Q: Which surface does this nanobody cover on its target, the protein-export protein SecB from Rhodospirillaceae?

The target sequence is: MSQDTPAAGADRARPQAPLMISHQYTKDLSFEAPNTPQIFTQFTKQPEISINVDVKVEPVQENVFEVILHFEVDSRIGDTVAFLVELKYAAVVSVHVPEEHVRPMLLIEVPHLLFPYARNILSDTTRDAGFPPLMLQPLDFAAMYRNRFQAAQAQGPEDAPPVGHA

The starting nanobody is: QVQLVESGGGLVQAGGSLRLSCAASGSIESFGIMGWYRQAPGKQRELVATILTPSLINYADSVKGRFTISRDNAKNTVYLQMNSLKPEDTAVYYCRHETLSIQNYQDYWGQGTQVTVSS

Structure prediction before any mutation:
Amino acid sequence: MSQDTPAAGADRARPQAPLMISHQYTKDLSFEAPNTPQIFTQFTKQPEISINVDVKVEPVQENVFEVILHFEVDSRIGDTVAFLVELKYAAVVSVHVPEEHVRPMLLIEVPHLLFPYARNILSDTTRDAGFPPLMLQPLDFAAMYRNRFQAAQAQGPEDAPPVGHA
Amino acid sequence: QVQLVESGGGLVQAGGSLRLSCAASGSIESFGIMGWYRQAPGKQRELVATILTPSLINYADSVKGRFTISRDNAKNTVYLQMNSLKPEDTAVYYCRHETLSIQNYQDYWGQGTQVTVSS
């Protein structure tokens, strides 16, 4: 029972990949713990964690973009800062999709792929700094995209600019 | 303060051509999607064309083949070449610039320029 070479499929059956990642890297990472060592005596209470997340896209060249996943984390016990961390985790990607799909590819799909790496960096950084490791829950980048764009859309269609005429 | 300023509108005969330009009156530092929209009297604003890069362009079906969008990244300017104009193209044309971010999303609109195509 031998199989000859698989049927020669035309190379037309291998479409170009819609997304390729050529580089992944930490663009910026900073950590501050301004109230050490005294803050460690206060860890009988649960810290309050505030996290801001954004996604930004920069051009590199034709159909090649830098997608930046940006975290700003503020950990406090009461009014006292335990730590502050900022992470910019990025990838260089190339896209081969119709124009109408480029925005969701760059603002949803790429951040989704980058998130586990950023999550691990934040966990390792906080643990290595002497704090309990920060363990982010999964983020819903699609929901973040829709909520922001729904707010912008509610302003646009019904708030037409003033009519200009002679 | 940043504003988009359209120019190049006016009155033209059917079959004629116009070239619209849109430039920022201040500094727009963010990369984004630029586009043209239009609104005829009594109608809703509709998409005409968008551009992110020269190979990432979208046209409304009603203008495909007649209109060409382009951009000059050095000048932060977007253009719309309108050929074979029809009376149905009569509208106020608006320039739009959208940044590519989620939380820092910015949505800039121009004040519009009138295009009138006589039959």

A: It covers a strand around target residues 53 to 59, the loop and strand leading to F65, and helices around R103 and R148. Numbering runs sequentially along each chain, not by an antibody scheme. All structures and outcomes here are computed predictions, not measurements.

Q: What comes of L to M at position 100 with S to V at position 101, in CDR3?

A: Predicted affinity is higher, and both substitutions are kept. M100 retains the backbone hydrogen bond and packing with target V57 and also reaches R103 and L106. V101 rests against target K56, which serine only grazed, although binder E29 loses its salt bridge to K56. Added nonpolar contact may explain the gain, but neither substitution is isolated.

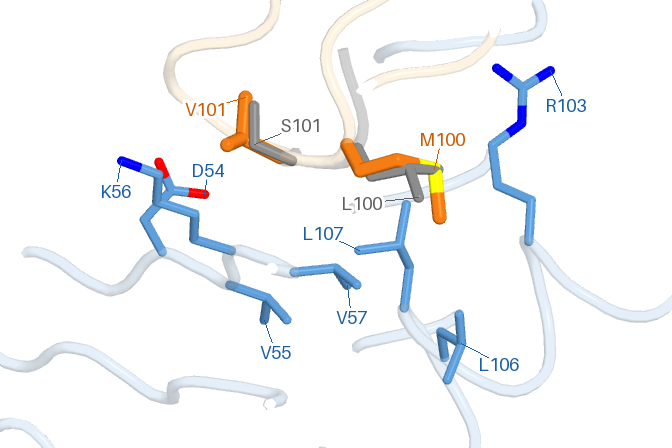
L to M at 100 and S to V at 101 near target K56, V57 and R103, with old side chains gray, new ones orange and target residues blue. The close-ups each come from a single predicted structure, whose polar contacts are dashed; the text follows the consensus of the predictions, so the two can differ.

Q: And Y to E at position 105?

A: This variant ranks lower. Tyrosine lies against target R148, F149 and A152, whereas glutamate hardly reaches R148. New contacts elsewhere, including a salt bridge from binder D107 to R148, apparently cannot replace the ring.

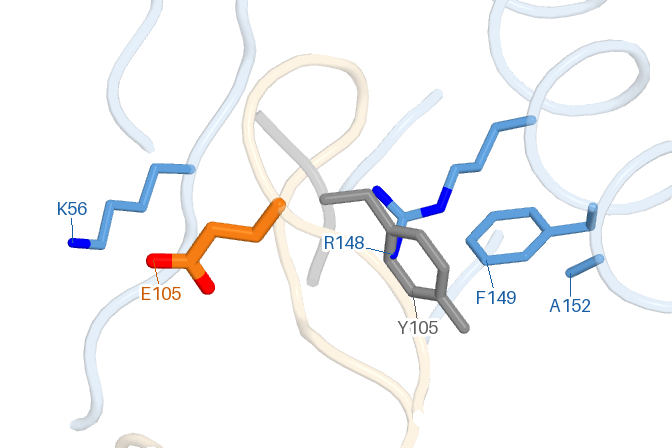
Y to E at 105, with target R148, F149 and A152.

Q: How about R to T at position 96 with V to N at position 101?

A: The pair is predicted to be harmful. Neither residue at 96 holds a steady target contact, and polar asparagine gives up valine's packing on target K56. That loss is a plausible cause, though position 96 could matter indirectly.

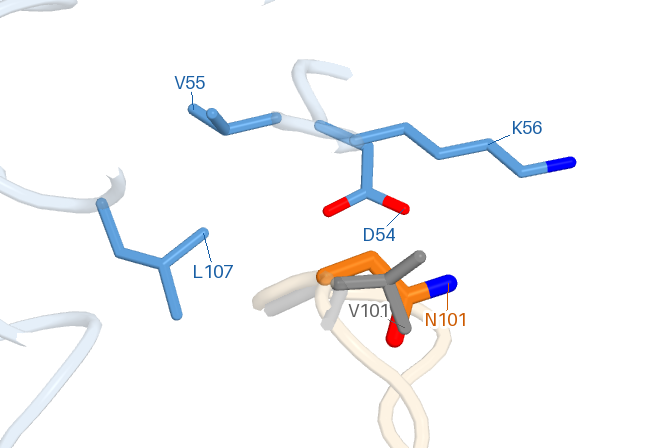
V to N at 101, with target D54, V55, K56 and L107.

Q: What does E to A at position 98 do?

A: It is predicted to destabilize the complex greatly. E98 forms a salt bridge with target R103, which alanine cannot do. The charge pair therefore seems important, but the variant has no reliable pose from which to read new contacts.

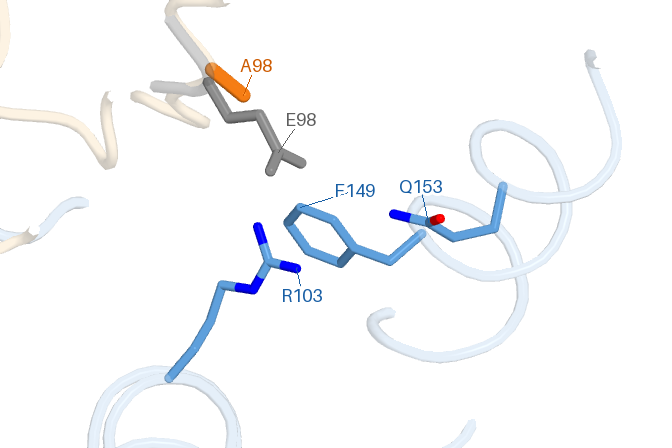
E to A at 98, laid onto the earlier design's pose, with target R103 and F149.

Q: And L to I at position 52, in CDR2?

A: This is predicted to be helpful and joins the best design so far. Leucine touches target F65, while isoleucine also reaches E99 and V102, suggesting that its branching fits better. Binder T50 gains a hydrogen bond to target E99, and binder M100 gains contact with target L107.

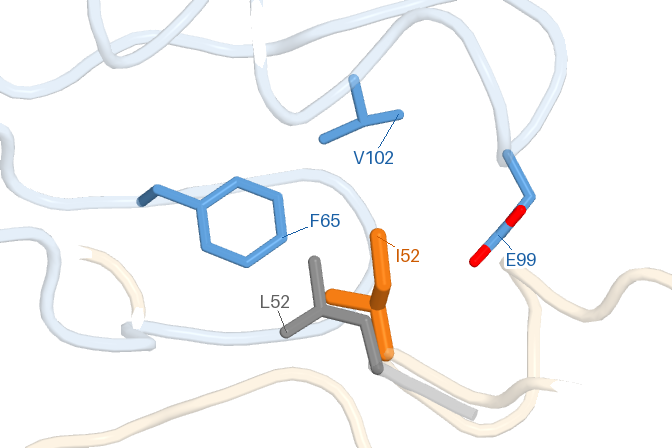
L to I at 52, with target F65, E99 and V102.

Q: What about F to D at position 31, in CDR1?

A: Predicted affinity is far lower. Phenylalanine covers target P59 and F65. Aspartate keeps only P59 and brings its negative charge near target E58, probably adding repulsion to lost packing.

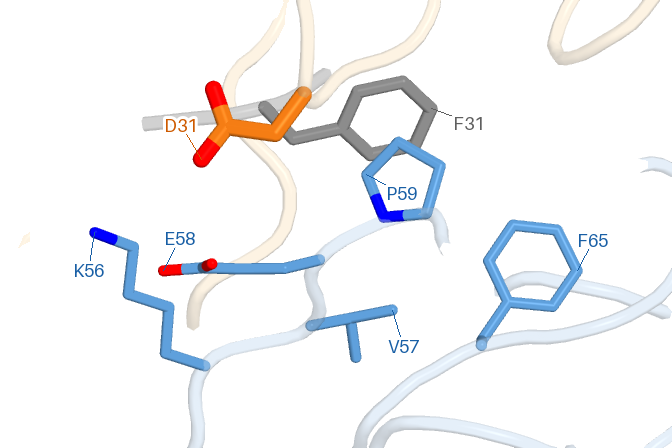
F to D at 31, with target E58, P59 and F65.

Q: Suppose F to R at position 31, T to Y at position 50 and E to W at position 98 come together?

A: The variant ranks far lower and cannot be placed with confidence. It replaces the residues that pack on target P59 and F65, hydrogen bond to E99 and pair with R103. Their shares of the loss cannot be separated.

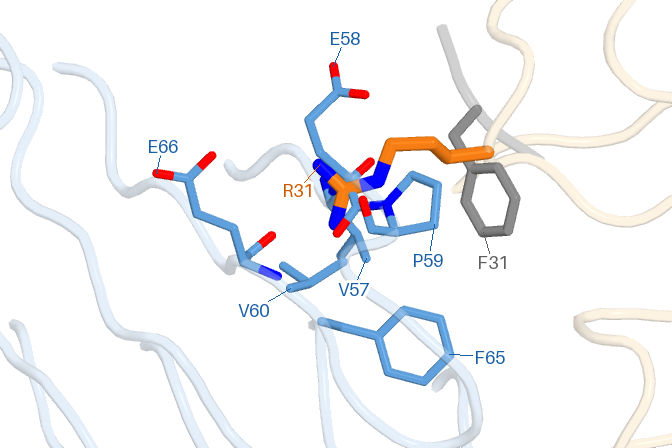
F to R at 31, laid onto the earlier design's pose, with target E58, P59 and F65.

Q: What happens with I to L at position 102?

A: It is predicted to be harmless but no improvement, so isoleucine stays. Both residues make backbone hydrogen bonds with target D54 and V55 and touch V55 and M144. Leucine trades target L107 for Y145, seemingly an even exchange.

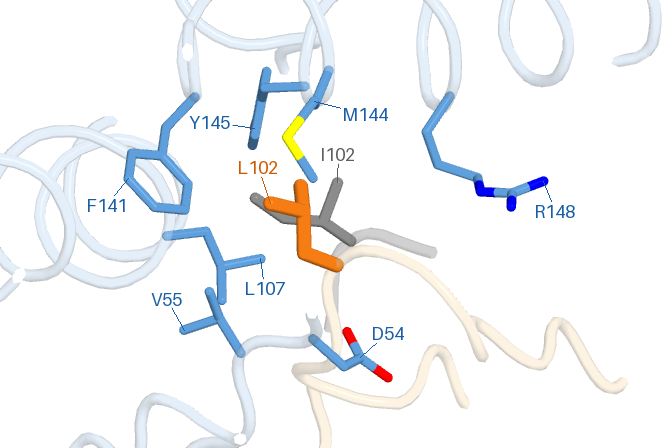
I to L at 102, with target V55, L107, M144 and Y145.

Q: And S to R at position 55, M to D at position 100 and Q to Y at position 103?

A: Together they are predicted to be very harmful, and no dependable pose emerges. Beforehand, S55 hydrogen bonds to target N63, Q103 lies against target D54, and M100 sits among target V57, R103 and L107. Aspartate may be costly beside those nonpolar groups, but either bulky replacement could also contribute.

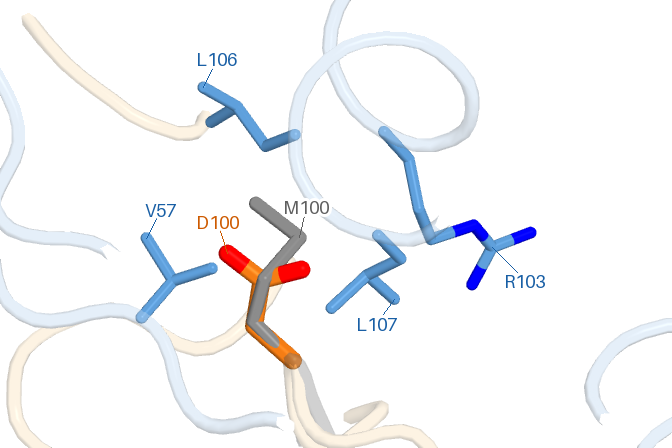
M to D at 100, laid onto the earlier design's pose, with target V57, R103 and L107.

Q: How does P to K at position 54 fare?

A: Predicted affinity is about the same, and proline stays. Lysine leans on target E62, which proline only brushes, but the opposite charges form no salt bridge.

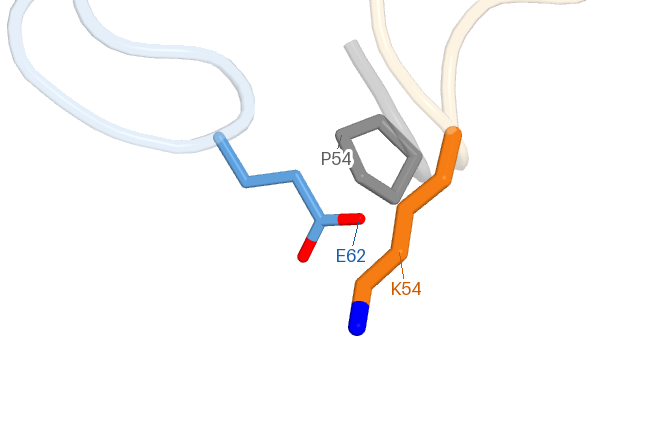
P to K at 54, with target E62.

Q: What about F to Y at position 31 with N to K at position 104?

A: This variant ranks lower. Tyrosine keeps target P59 but loses F65, while lysine keeps the backbone hydrogen bond to target D54 but loses the side-chain one. Either loss could be responsible.

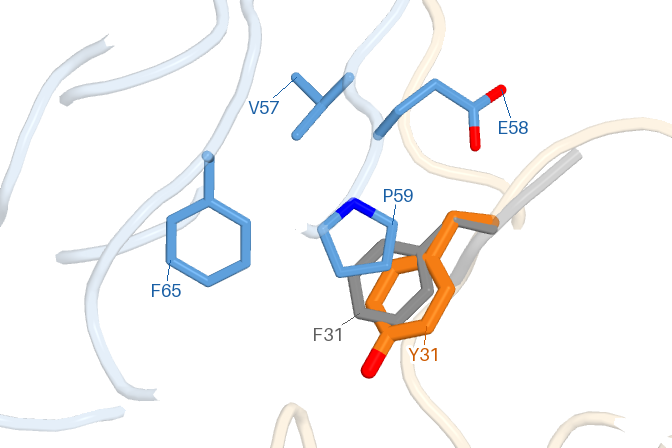
F to Y at 31, with target P59 and F65.

Q: And S to G at position 30, L to S at position 56 and Y to M at position 105?

A: They are predicted to destabilize the complex greatly. Position 30 makes little contact either way. Serine at 56 touches target E99 instead of N63, F65 and V102, and methionine touches target R148 instead of F149 and A152. Retreat from both hydrophobic patches is a likely explanation.

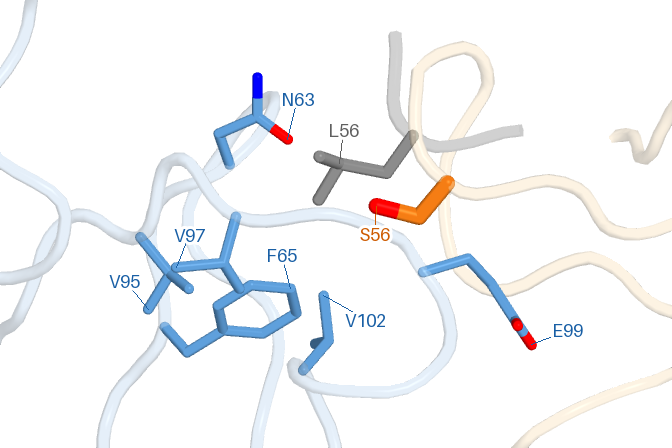
L to S at 56, with target N63, F65, E99 and V102.

Q: What follows from T to Y at position 50 with Y to F at position 105?

A: Predicted affinity is lower. Y50 touches target E99 without threonine's hydrogen bond, while F105 retains target F149 and A152 and adds R148. That points tentatively to position 50, though neither substitution appears alone.

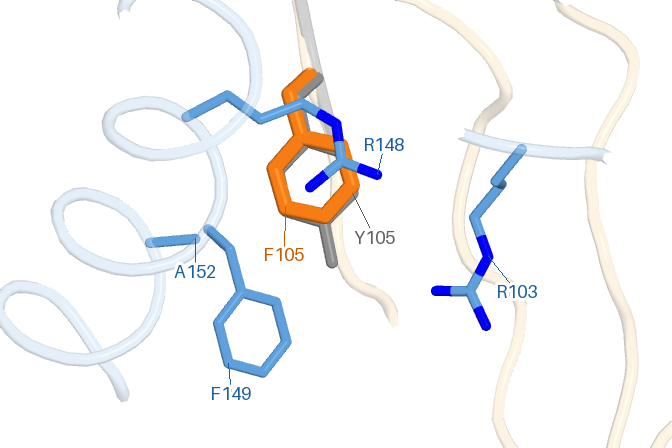
Y to F at 105, with target R148, F149 and A152.

Q: And T to I at position 50 with S to Q at position 55?

A: The pair ranks far lower. Isoleucine has no hydroxyl to bond with target E99, and glutamine stays against target E62 but loses the hydrogen bond to N63. Short hydroxyl side chains may suit these polar partners best.

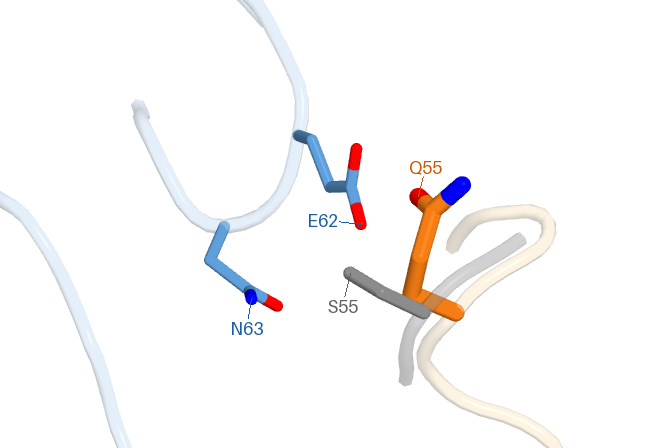
S to Q at 55, with target E62 and N63.

Q: What about S to N at position 30, L to F at position 56 and I to L at position 102?

A: They are predicted to stabilize the complex, and all are kept. F56 preserves leucine's contacts with target N63, F65 and V102 and adds V95 and E99, while binder T53 gains a hydrogen bond to the backbone of target E62. N30 only skims target K56, and L102 again swaps target L107 for Y145, which is neutral alone. The larger ring is thus the likeliest contributor, though no variant isolates it.

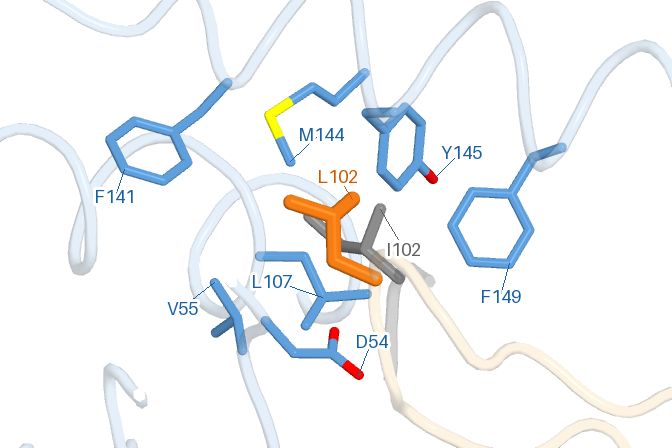
I to L at 102, with target V55, L107, M144 and Y145.

Q: Which design is best overall?

A: That variant, which ranks far higher than the start and has a confidently predicted interface. It carries N30, I52, F56, M100, V101 and L102.

Its sequence is: QVQLVESGGGLVQAGGSLRLSCAASGSIENFGIMGWYRQAPGKQRELVATIITPSFINYADSVKGRFTISRDNAKNTVYLQMNSLKPEDTAVYYCRHETMVLQNYQDYWGQGTQVTVSS

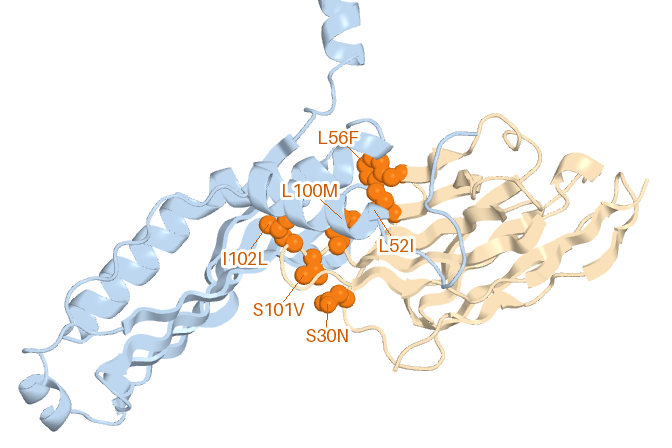
The whole final complex, with the target pale blue, the binder pale orange and side chains that differ from the start as orange spheres.

Q: What does this target want from a binder?

A: The predictions favor hydrophobic side chains around target F65, supplied by binder F31, I52 and F56. In CDR3 they favor nonpolar residues at 100 to 102, where the backbone pairs with target V55 and V57, and an aromatic ring at 105 against target F149 and A152. The favored polar contacts are binder E98 with target R103 and, less certainly, binder T50, S55 and N104 with target E99, N63 and D54, respectively.

They disfavor removing the acid at 98, putting an acid at 31 or 105, and, judging from combined substitutions, placing polar residues at 56, 100 or 101 or enlarging the small hydroxyl residues at 50 and 55.